# Antibody variants against a DUF370 protein

The target was a DUF370 domain-containing protein from Bacillaceae, or possibly one domain of it. Its binding site ran from a helical surface across neighboring strands to an exposed loop.

Target sequence: MYVHAGEDMMIRSNEIIAILERETVEYSQEIQKFLQHKEDLIINLSNGDFKSLIITQPHIYFSPIASSTLKKRLLDMKDHELMI

Starting antibody Fv: VH: QLQLQESGPGLVKPSETLTLTCTVSGGSISSSNDRWVWIRQPPGKGLEWIGHIYDSGTAFYNPSLKSRVTVSVDTSKNQFSLKLNSVAATDTALYYCARVEIEELGVYSAIWGQGTLVTVSS VL: QSALTQPASVSGSPGQSITISCTGTSSGVRRYFYVSWYQQHPGKAPELMIYKDSNRPSGVSDRFSGSKSGNTASLTISGLQAEDEADYYCSSLRGFWYLVFGGGTKLTVL

The predicted pose of the binder on its target:
Amino acid sequence: MYVHAGEDMMIRSNEIIAILERETVEYSQEIQKFLQHKEDLIINLSNGDFKSLIITQPHIYFSPIASSTLKKRLLDMKDHELMI
Amino acid sequence: QLQLQESGPGLVKPSETLTLTCTVSGGSISSSNDRWVWIRQPPGKGLEWIGHIYDSGTAFYNPSLKSRVTVSVDTSKNQFSLKLNSVAATDTALYYCARVEIEELGVYSAIWGQGTLVTVSS
Amino acid sequence: QSALTQPASVSGSPGQSITISCTGTSSGVRRYFYVSWYQQHPGKAPELMIYKDSNRPSGVSDRFSGSKSGNTASLTISGLQAEDEADYYCSSLRGFWYLVFGGGTKLTVL
Repeated sequence: MYVHAGEDMMIRSNEIIAILERETVEYSQEIQKFLQHKEDLIINLSNGDFKSLIITQPHIYFSPIASSTLKKRLLDMKDHELMI
Repeated sequence: QLQLQESGPGLVKPSETLTLTCTVSGGSISSSNDRWVWIRQPPGKGLEWIGHIYDSGTAFYNPSLKSRVTVSVDTSKNQFSLKLNSVAATDTALYYCARVEIEELGVYSAIWGQGTLVTVSS
Repeated sequence: QSALTQPASVSGSPGQSITISCTGTSSGVRRYFYVSWYQQHPGKAPELMIYKDSNRPSGVSDRFSGSKSGNTASLTISGLQAEDEADYYCSSLRGFWYLVFGGGTKLTVL
């Protein structure tokens, strides 16, 4: 199962470790240090206005899609799988 | 009303440590999202970001200088400082301090000091 | 190579429009965020002219406009005046924590 993360990028839903809000990146110096350490793994899917950070293995995506939207999509996908 | 002023020696000998202080007036270093920044400009050349610090003491550095640079903050004195070790002639530059505000992942405002020339010479 | 590339110089006559380009050399994985533009007169500190690609701070003339398309940002100065003669720098955040400057463009008003 894939979720659209911006531009043409599709991400396997089971590879997603965490989804963070933009404000978490802006106001958490701890997250900024973590991201600095992982700089080579960052893929920016936005054009200067990202809304969420998607942490996967191995990549970290700056996505223009709101974290609430991505979380809803993932919950809907899990609900369909569990109903079987 | 916010003003920044650089201070420190104008002349430093090679291999010594350059120390500069930025004094902030008309405002306070206590704001948690402001970046307190050091930037330099070699004579006749472009601007180079050295590093920045938050009021918490968390700092970020230009990778090309990281091994030699330290930035610190003293909120009780409303000051932040640059220390650059093992200076060489290529460190001769006009040094600026600045307050940079970030909003929605971009610079929203930038207030610069007047700059102080530092010459590295025997 | 990750740099912001600007032309070294540009010139125009009073009343003309000129454009200064700023092109990121990184693609895909290290795209820059919003672009800022600074004006620096000789012997003075840089002054912010454009932020977040196209916004003007209070007090900046509407003769200055910014835009960005793909990896290229542009600063346009219309109605060129002698006082516009200065060095112009683009700047952006790389990876959010690095502040990067272009090499600068000298504007000469003929």

Antibody residues carry H: for the heavy chain or L: for the light chain, and target residues have no prefix. Numbering is sequential along each chain. The helical surface stretched from Arg22 to Glu39, the strands contributed Ile42 to Asn44 and Phe62, and the loop ran from Leu45 to Phe50. All structures and effects on binding were computed from models rather than measured.

## The light-chain loops and CDR-H2

The first trial changed L:Arg31 to Leu and L:Arg94 to Lys. L:Arg31 had formed a salt bridge with Glu7 and rested against Asn44, while L:Arg94 had paired with Glu39. The substitutions were predicted to be neutral, and the starting design was kept. The leucine only grazed Asn44 and the lysine hardly reached Glu39, which suggested that neither salt bridge had contributed much.

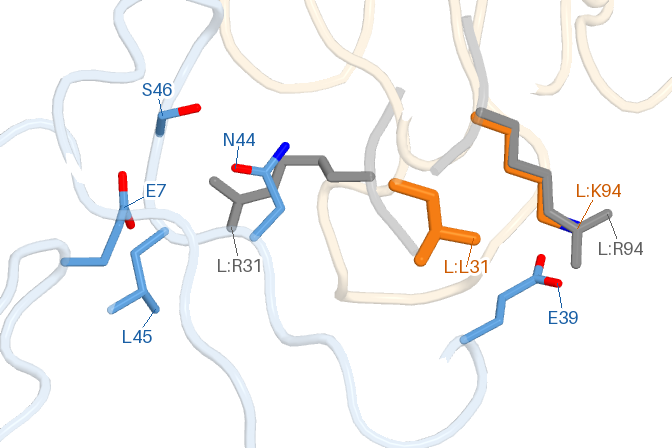
L:Arg31 to Leu and L:Arg94 to Lys, with old side chains in gray, new ones in orange, and target residues including Glu7, Glu39 and Asn44 in blue. Each close-up shows one of several predicted models, with close polar atoms joined by dashes; the discussion ignores those that don't recur across predictions.

Next, H:Glu103 to Tyr was combined with L:Phe33 to Tyr. The glutamate had brushed Glu26, and the phenylalanine had lain against Asn44 and Phe62. Predicted binding was much weaker. The variant could not be placed reliably on the target; an added hydroxyl at L:33 may have been hard to bury, but the heavy-chain change could also have been responsible.

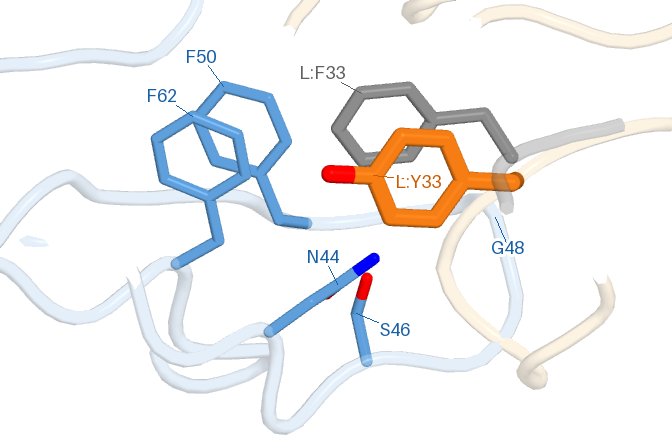
L:Phe33 to Tyr, laid onto the earlier pose near Asn44, Phe50 and Phe62.

The third trial changed H:Tyr54 to Phe, L:Phe96 to Ile and L:Tyr98 to Phe. H:Tyr54 had touched Gln29 and hydrogen-bonded to Gln32, L:Phe96 had covered Val25, Glu26 and Gln32, and L:Tyr98 had hydrogen-bonded to Glu39. This set was expected to reduce affinity. No dependable pose emerged, though losing the tyrosine hydroxyls or the broad ring at L:96 could plausibly have loosened the hold on the helical surface.

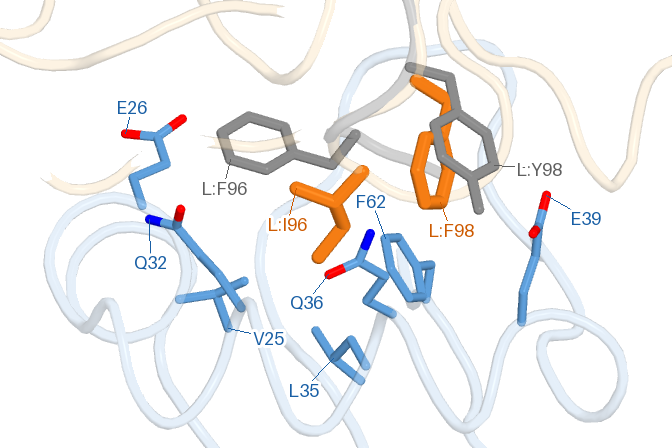
L:Phe96 to Ile and L:Tyr98 to Phe, with Val25, Glu26, Gln32 and Glu39.

H:Tyr54 to His, at the same site beside Gln29 and Gln32, came with L:Tyr34 to Pro, whose original ring had lain along Gly48 and Asp49. The pair was predicted to destabilize the complex severely. The binding geometry was uncertain, but proline may have distorted CDR-L1 as well as removing its contact with the target loop.

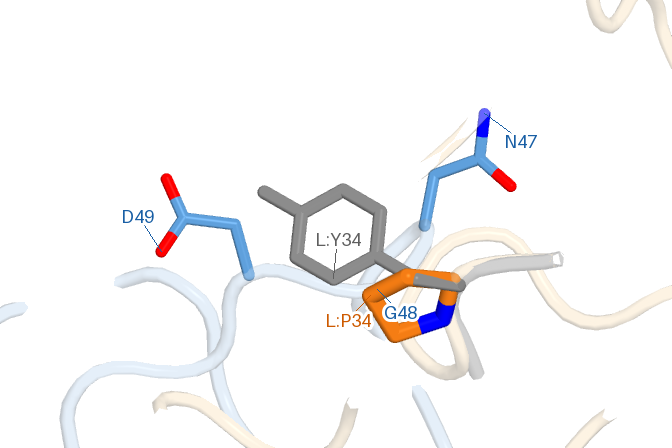
L:Tyr34 to Pro, superimposed on the earlier pose beside Asn47, Gly48 and Asp49.

## CDR-H1, CDR-L3 and the helical surface

The fifth trial changed H:Asn33 to Tyr and L:Trp97 to Phe. The asparagine had touched Tyr27, and the tryptophan had spanned Leu35, Gln36 and Glu39. Predicted binding was weaker, so the start remained the best design so far. There was no trustworthy pose to inspect, although a smaller ring at L:97 would probably have covered less of the helix.

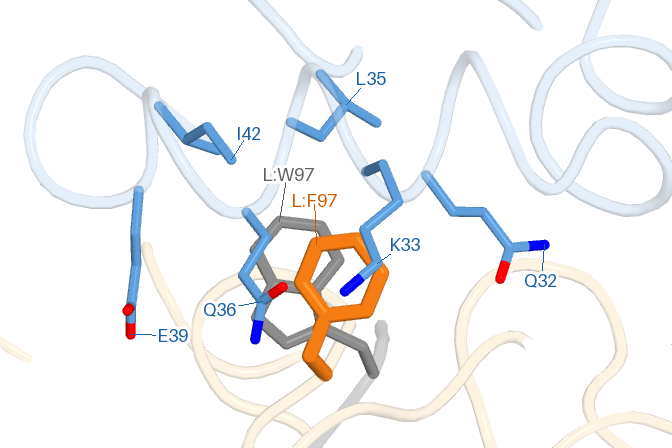
L:Trp97 to Phe, with Leu35, Gln36 and Glu39.

H:Asn33 to Arg was then paired with L:Tyr98 to Lys, altering the residues that had met Tyr27 and Glu39, respectively. Predicted binding was much stronger, and both substitutions were carried forward. H:Arg33 lay against Tyr27 and hydrogen-bonded to it, whereas L:Lys98 made only glancing contact with Glu39. Elsewhere, H:Tyr54 settled against Gln32 and L:Phe33 against Phe50, while H:Phe60 left Gln36. The new hydrogen bond may have helped, as may extra positive charge near the target's glutamates, but the substitutions' effects could not be separated.

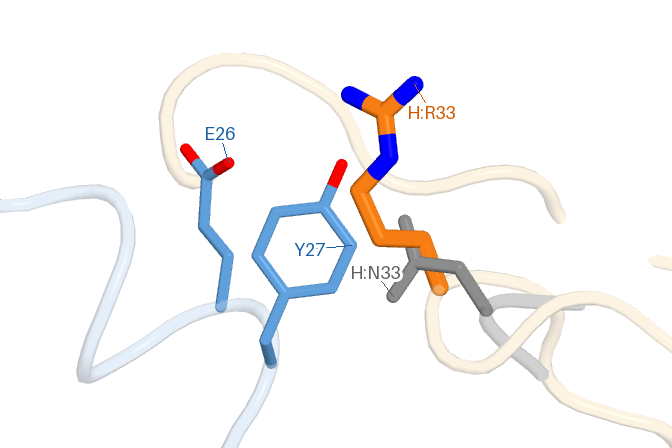
H:Asn33 to Arg, with Glu26 and Tyr27.

On that background came H:Arg33 to Pro, H:Leu105 to Gln and L:Tyr32 to Arg. The arginine had held Tyr27, and L:Tyr32 had skimmed Asn44. H:Leu105 had nestled among Arg22, Val25, Glu26 and Phe62, with its backbone bonded to Glu26. The combination was predicted to be strongly deleterious. Its pose was unresolved; a constrained CDR-H1 backbone and a polar amide in a partly hydrophobic site were both plausible causes.

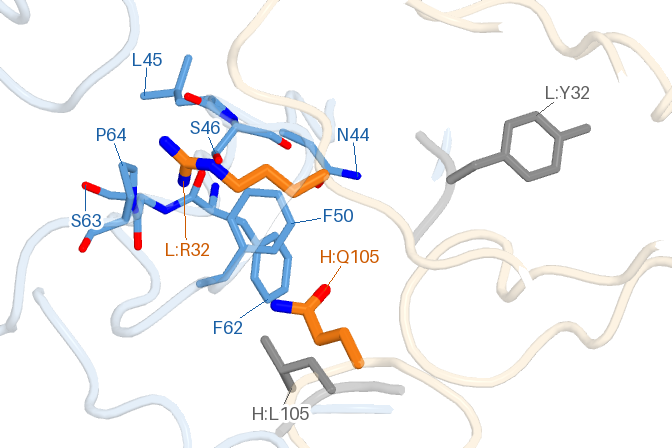
H:Leu105 to Gln and L:Tyr32 to Arg, laid onto the earlier pose with Asn44, Phe50 and Phe62.

The eighth trial changed H:Thr58 to Trp, H:Ala59 to Gln and H:Leu105 to Glu. The threonine had fitted against Gln29 and Lys33, the alanine backbone had bonded to Lys33, and the leucine had occupied the site by Val25 and Phe62. A large loss of affinity was predicted. No reliable arrangement was found, but tryptophan may have crowded the helix, and a carboxylate would probably have been unwelcome between hydrophobic residues and Glu26.

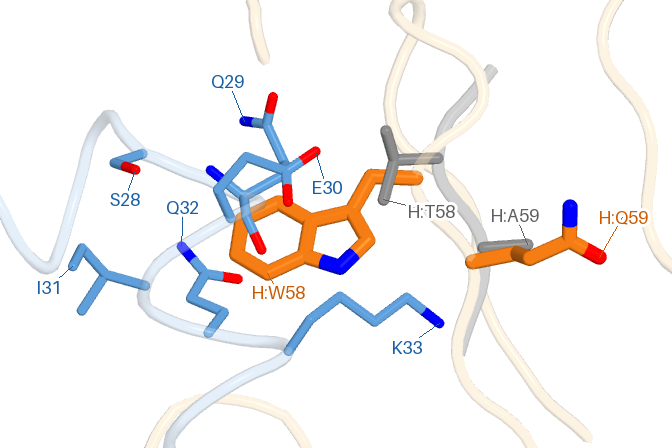
H:Thr58 to Trp and H:Ala59 to Gln, overlaid on the earlier pose near Gln29, Gln32 and Lys33.

H:Arg33 to Val and L:Phe96 to Gln replaced the partner of Tyr27 and the ring over Val25, Glu26 and Gln32. Together they were predicted to destabilize the complex greatly. The models gave no clear placement, so the loss of aromatic packing at L:96 was only a tentative explanation.

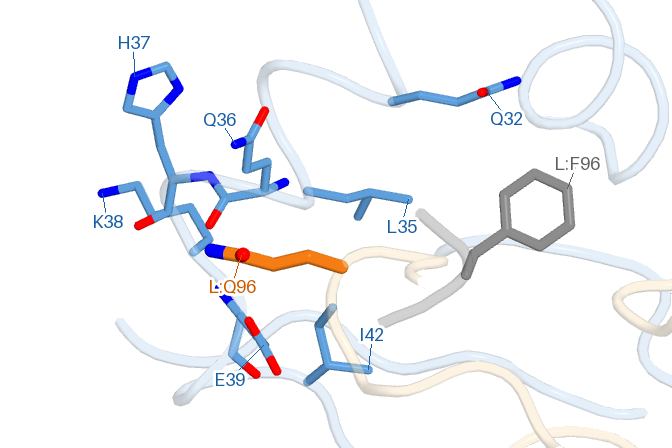
L:Phe96 to Gln, laid onto the earlier pose with Gln32, Leu35, Gln36 and Glu39.

## CDR-H3 and the residues around it

The tenth trial changed H:Glu104 to Asp and L:Asp53 to His. H:Glu104 had leaned on Arg22 and bonded through its backbone to Glu26, while L:Asp53 had scarcely reached Asn47. The pair was expected to enhance affinity, and this became the best design so far. H:Asp104 kept those contacts and formed a salt bridge with Arg22, despite lying near the like-charged Glu26. L:His53 hydrogen-bonded to the Asn47 backbone, and L:Phe33 moved off Asn44. Either new bond could have accounted for the gain.

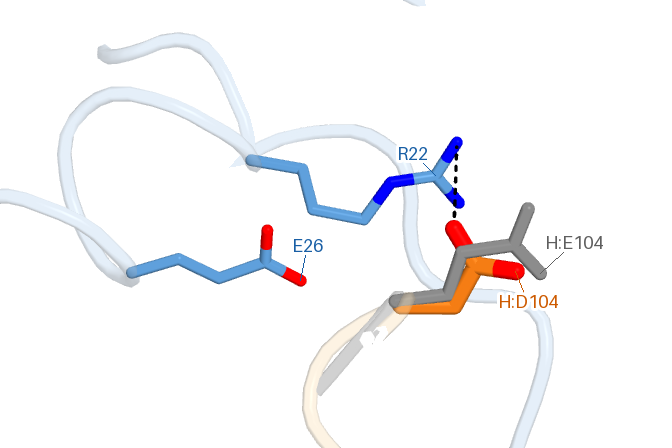
H:Glu104 to Asp, with Arg22 and Glu26.

H:Asp104 to Ile, H:Leu105 to Ile and L:Lys98 to Thr followed. In the best design so far, the aspartate had paired with Arg22 and the lysine with Glu39, while the leucine had touched Arg22, Val25, Glu26, Phe50 and Phe62. Predicted binding was far weaker. The salt bridges and the backbone bonds to Glu26 disappeared, and H:Ile105 met only Gly48 and Phe50. Lost charge pairing and a loop reshaped by β-branched residues may both have contributed.

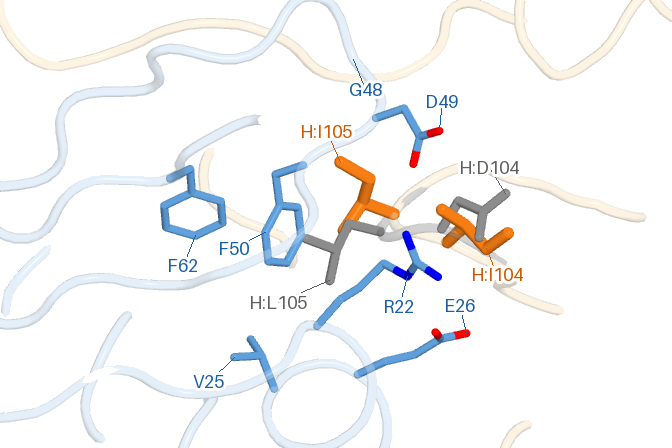
H:Asp104 to Ile and H:Leu105 to Ile, with Arg22, Glu26, Gly48, Phe50 and Phe62.

The twelfth trial changed H:Tyr54 to Asn and L:Val29 to Trp. The tyrosine had packed against Gln29 and Gln32, hydrogen-bonding to the latter, and the valine had touched Ile43. The changes were predicted to be highly deleterious. Neither new residue held a steady contact, and H:Arg33 lost its salt bridge to Glu26 and its packing against Tyr27. Asparagine was probably too short, and tryptophan perhaps too bulky.

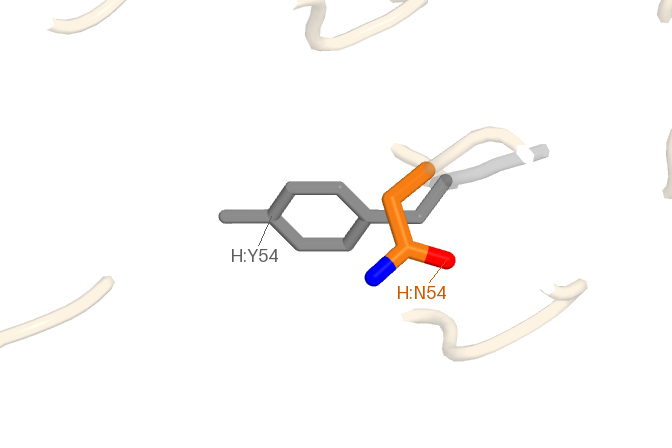
H:Tyr54 to Asn, with the old binder laid onto the new pose and no target residue close enough to draw.

H:Asp104 to Glu was next combined with L:Phe33 to Ile, changing the partner of Arg22 and the ring against Phe50 and Phe62. This was expected to reduce affinity sharply. H:Glu104 retained only its backbone bond to Glu26. L:Ile33 still touched both target phenylalanines, but H:Leu105 lost Phe62, so the branched side chain may have disturbed the seating of CDR-H3.

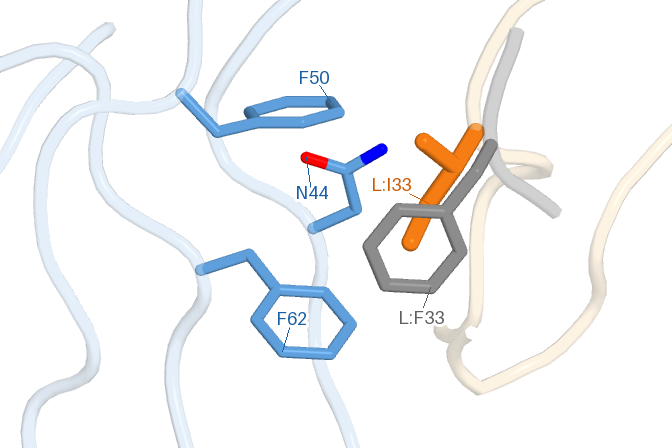
L:Phe33 to Ile, with Asn44, Phe50 and Phe62.

Another trial changed H:Asp104 to Tyr and L:Arg30 to Gly. The aspartate had engaged Arg22 and Glu26, whereas the arginine had merely brushed Ile42 and Asn44. Predicted binding was much weaker. H:Tyr104 rested on Arg22 without a salt bridge, and H:Arg33 lost its pairing with Glu26, pointing to poorer charge complementarity, though glycine may also have loosened CDR-L1.

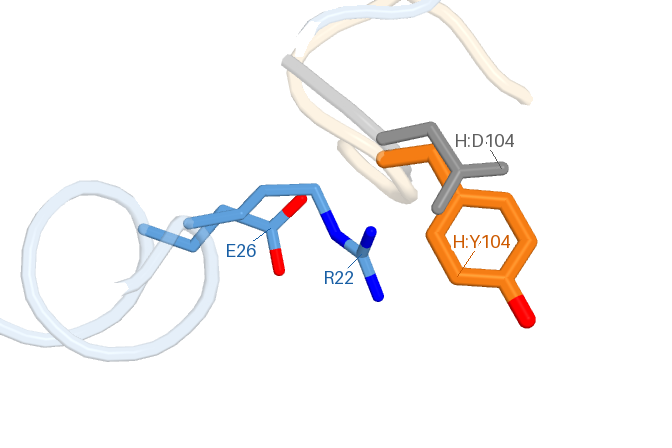
H:Asp104 to Tyr, with Arg22 and Glu26.

H:Arg33 to Val, H:Asp104 to Glu and L:Phe33 to Gly were then tried together. The arginine had contacted Glu26 and Tyr27, the aspartate Arg22 and Glu26, and the phenylalanine Phe50 and Phe62. The set was predicted to be beneficial and was kept. H:Val33 still touched Tyr27, and H:Glu104 paired with Arg22 while reaching Asp49. L:Gly33 made little contact, but H:Leu105 left Arg22 and Val25 to pack against Gly48 and bond to it backbone to backbone, and L:Phe96 reached Phe50. Removing the ring may have let the target loop approach CDR-H3. Both H:Val33 and H:Glu104 had appeared in poorly ranked variants, so their value apparently depended on the accompanying substitutions.

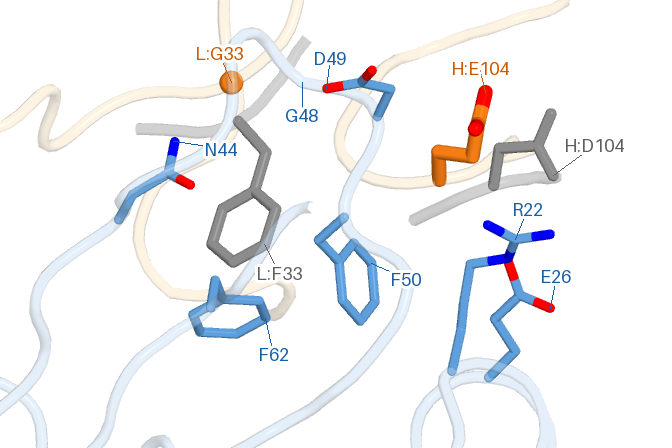
H:Asp104 to Glu and L:Phe33 to Gly, with Arg22, Glu26, Gly48, Asp49, Phe50 and Phe62.

## The whole interface

That variant was the best overall, with a confidently modelled interface and far stronger predicted binding than the start. Its net substitutions were H:Asn33 to Val, L:Phe33 to Gly, L:Asp53 to His and L:Tyr98 to Lys.

Final antibody Fv: VH: QLQLQESGPGLVKPSETLTLTCTVSGGSISSSVDRWVWIRQPPGKGLEWIGHIYDSGTAFYNPSLKSRVTVSVDTSKNQFSLKLNSVAATDTALYYCARVEIEELGVYSAIWGQGTLVTVSS VL: QSALTQPASVSGSPGQSITISCTGTSSGVRRYGYVSWYQQHPGKAPELMIYKHSNRPSGVSDRFSGSKSGNTASLTISGLQAEDEADYYCSSLRGFWKLVFGGGTKLTVL

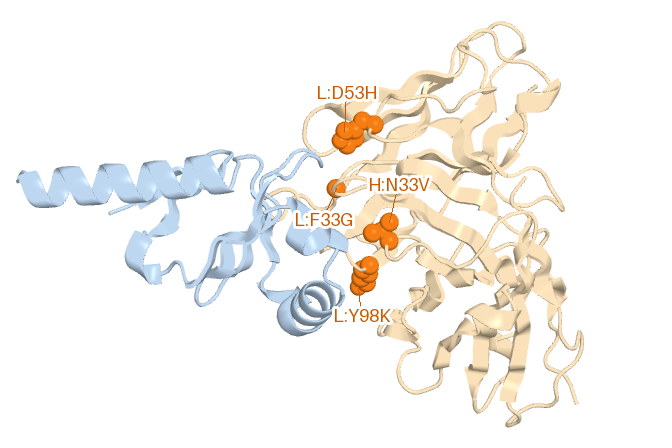
The final complex, with the target in pale blue, the binder in pale orange and side chains that differ from the start as orange spheres.

Every trial combined substitutions, so preferences at individual positions remained inferences. Along the helical surface, the predictions favored aromatic side chains: H:Tyr54 at Gln29 and Gln32, L:Phe96 from Val25 across to Phe62, and L:Trp97 at Leu35 and Gln36. They also favored an acidic H:104 facing Arg22, lysine at L:98 facing Glu39, and arginine or valine at H:33 beside Tyr27. At the target loop, they favored H:Leu105 against Phe50, L:Tyr34 along Gly48 and Asp49, L:His53 bonded to Asn47, and glycine leaving room at L:33.

The predictions argued against variants with proline at H:33 or L:34, an uncharged H:104, a polar or β-branched H:105, tyrosine or isoleucine at L:33, tryptophan at H:58 or L:29, or smaller replacements for H:Tyr54, L:Phe96 and L:Trp97.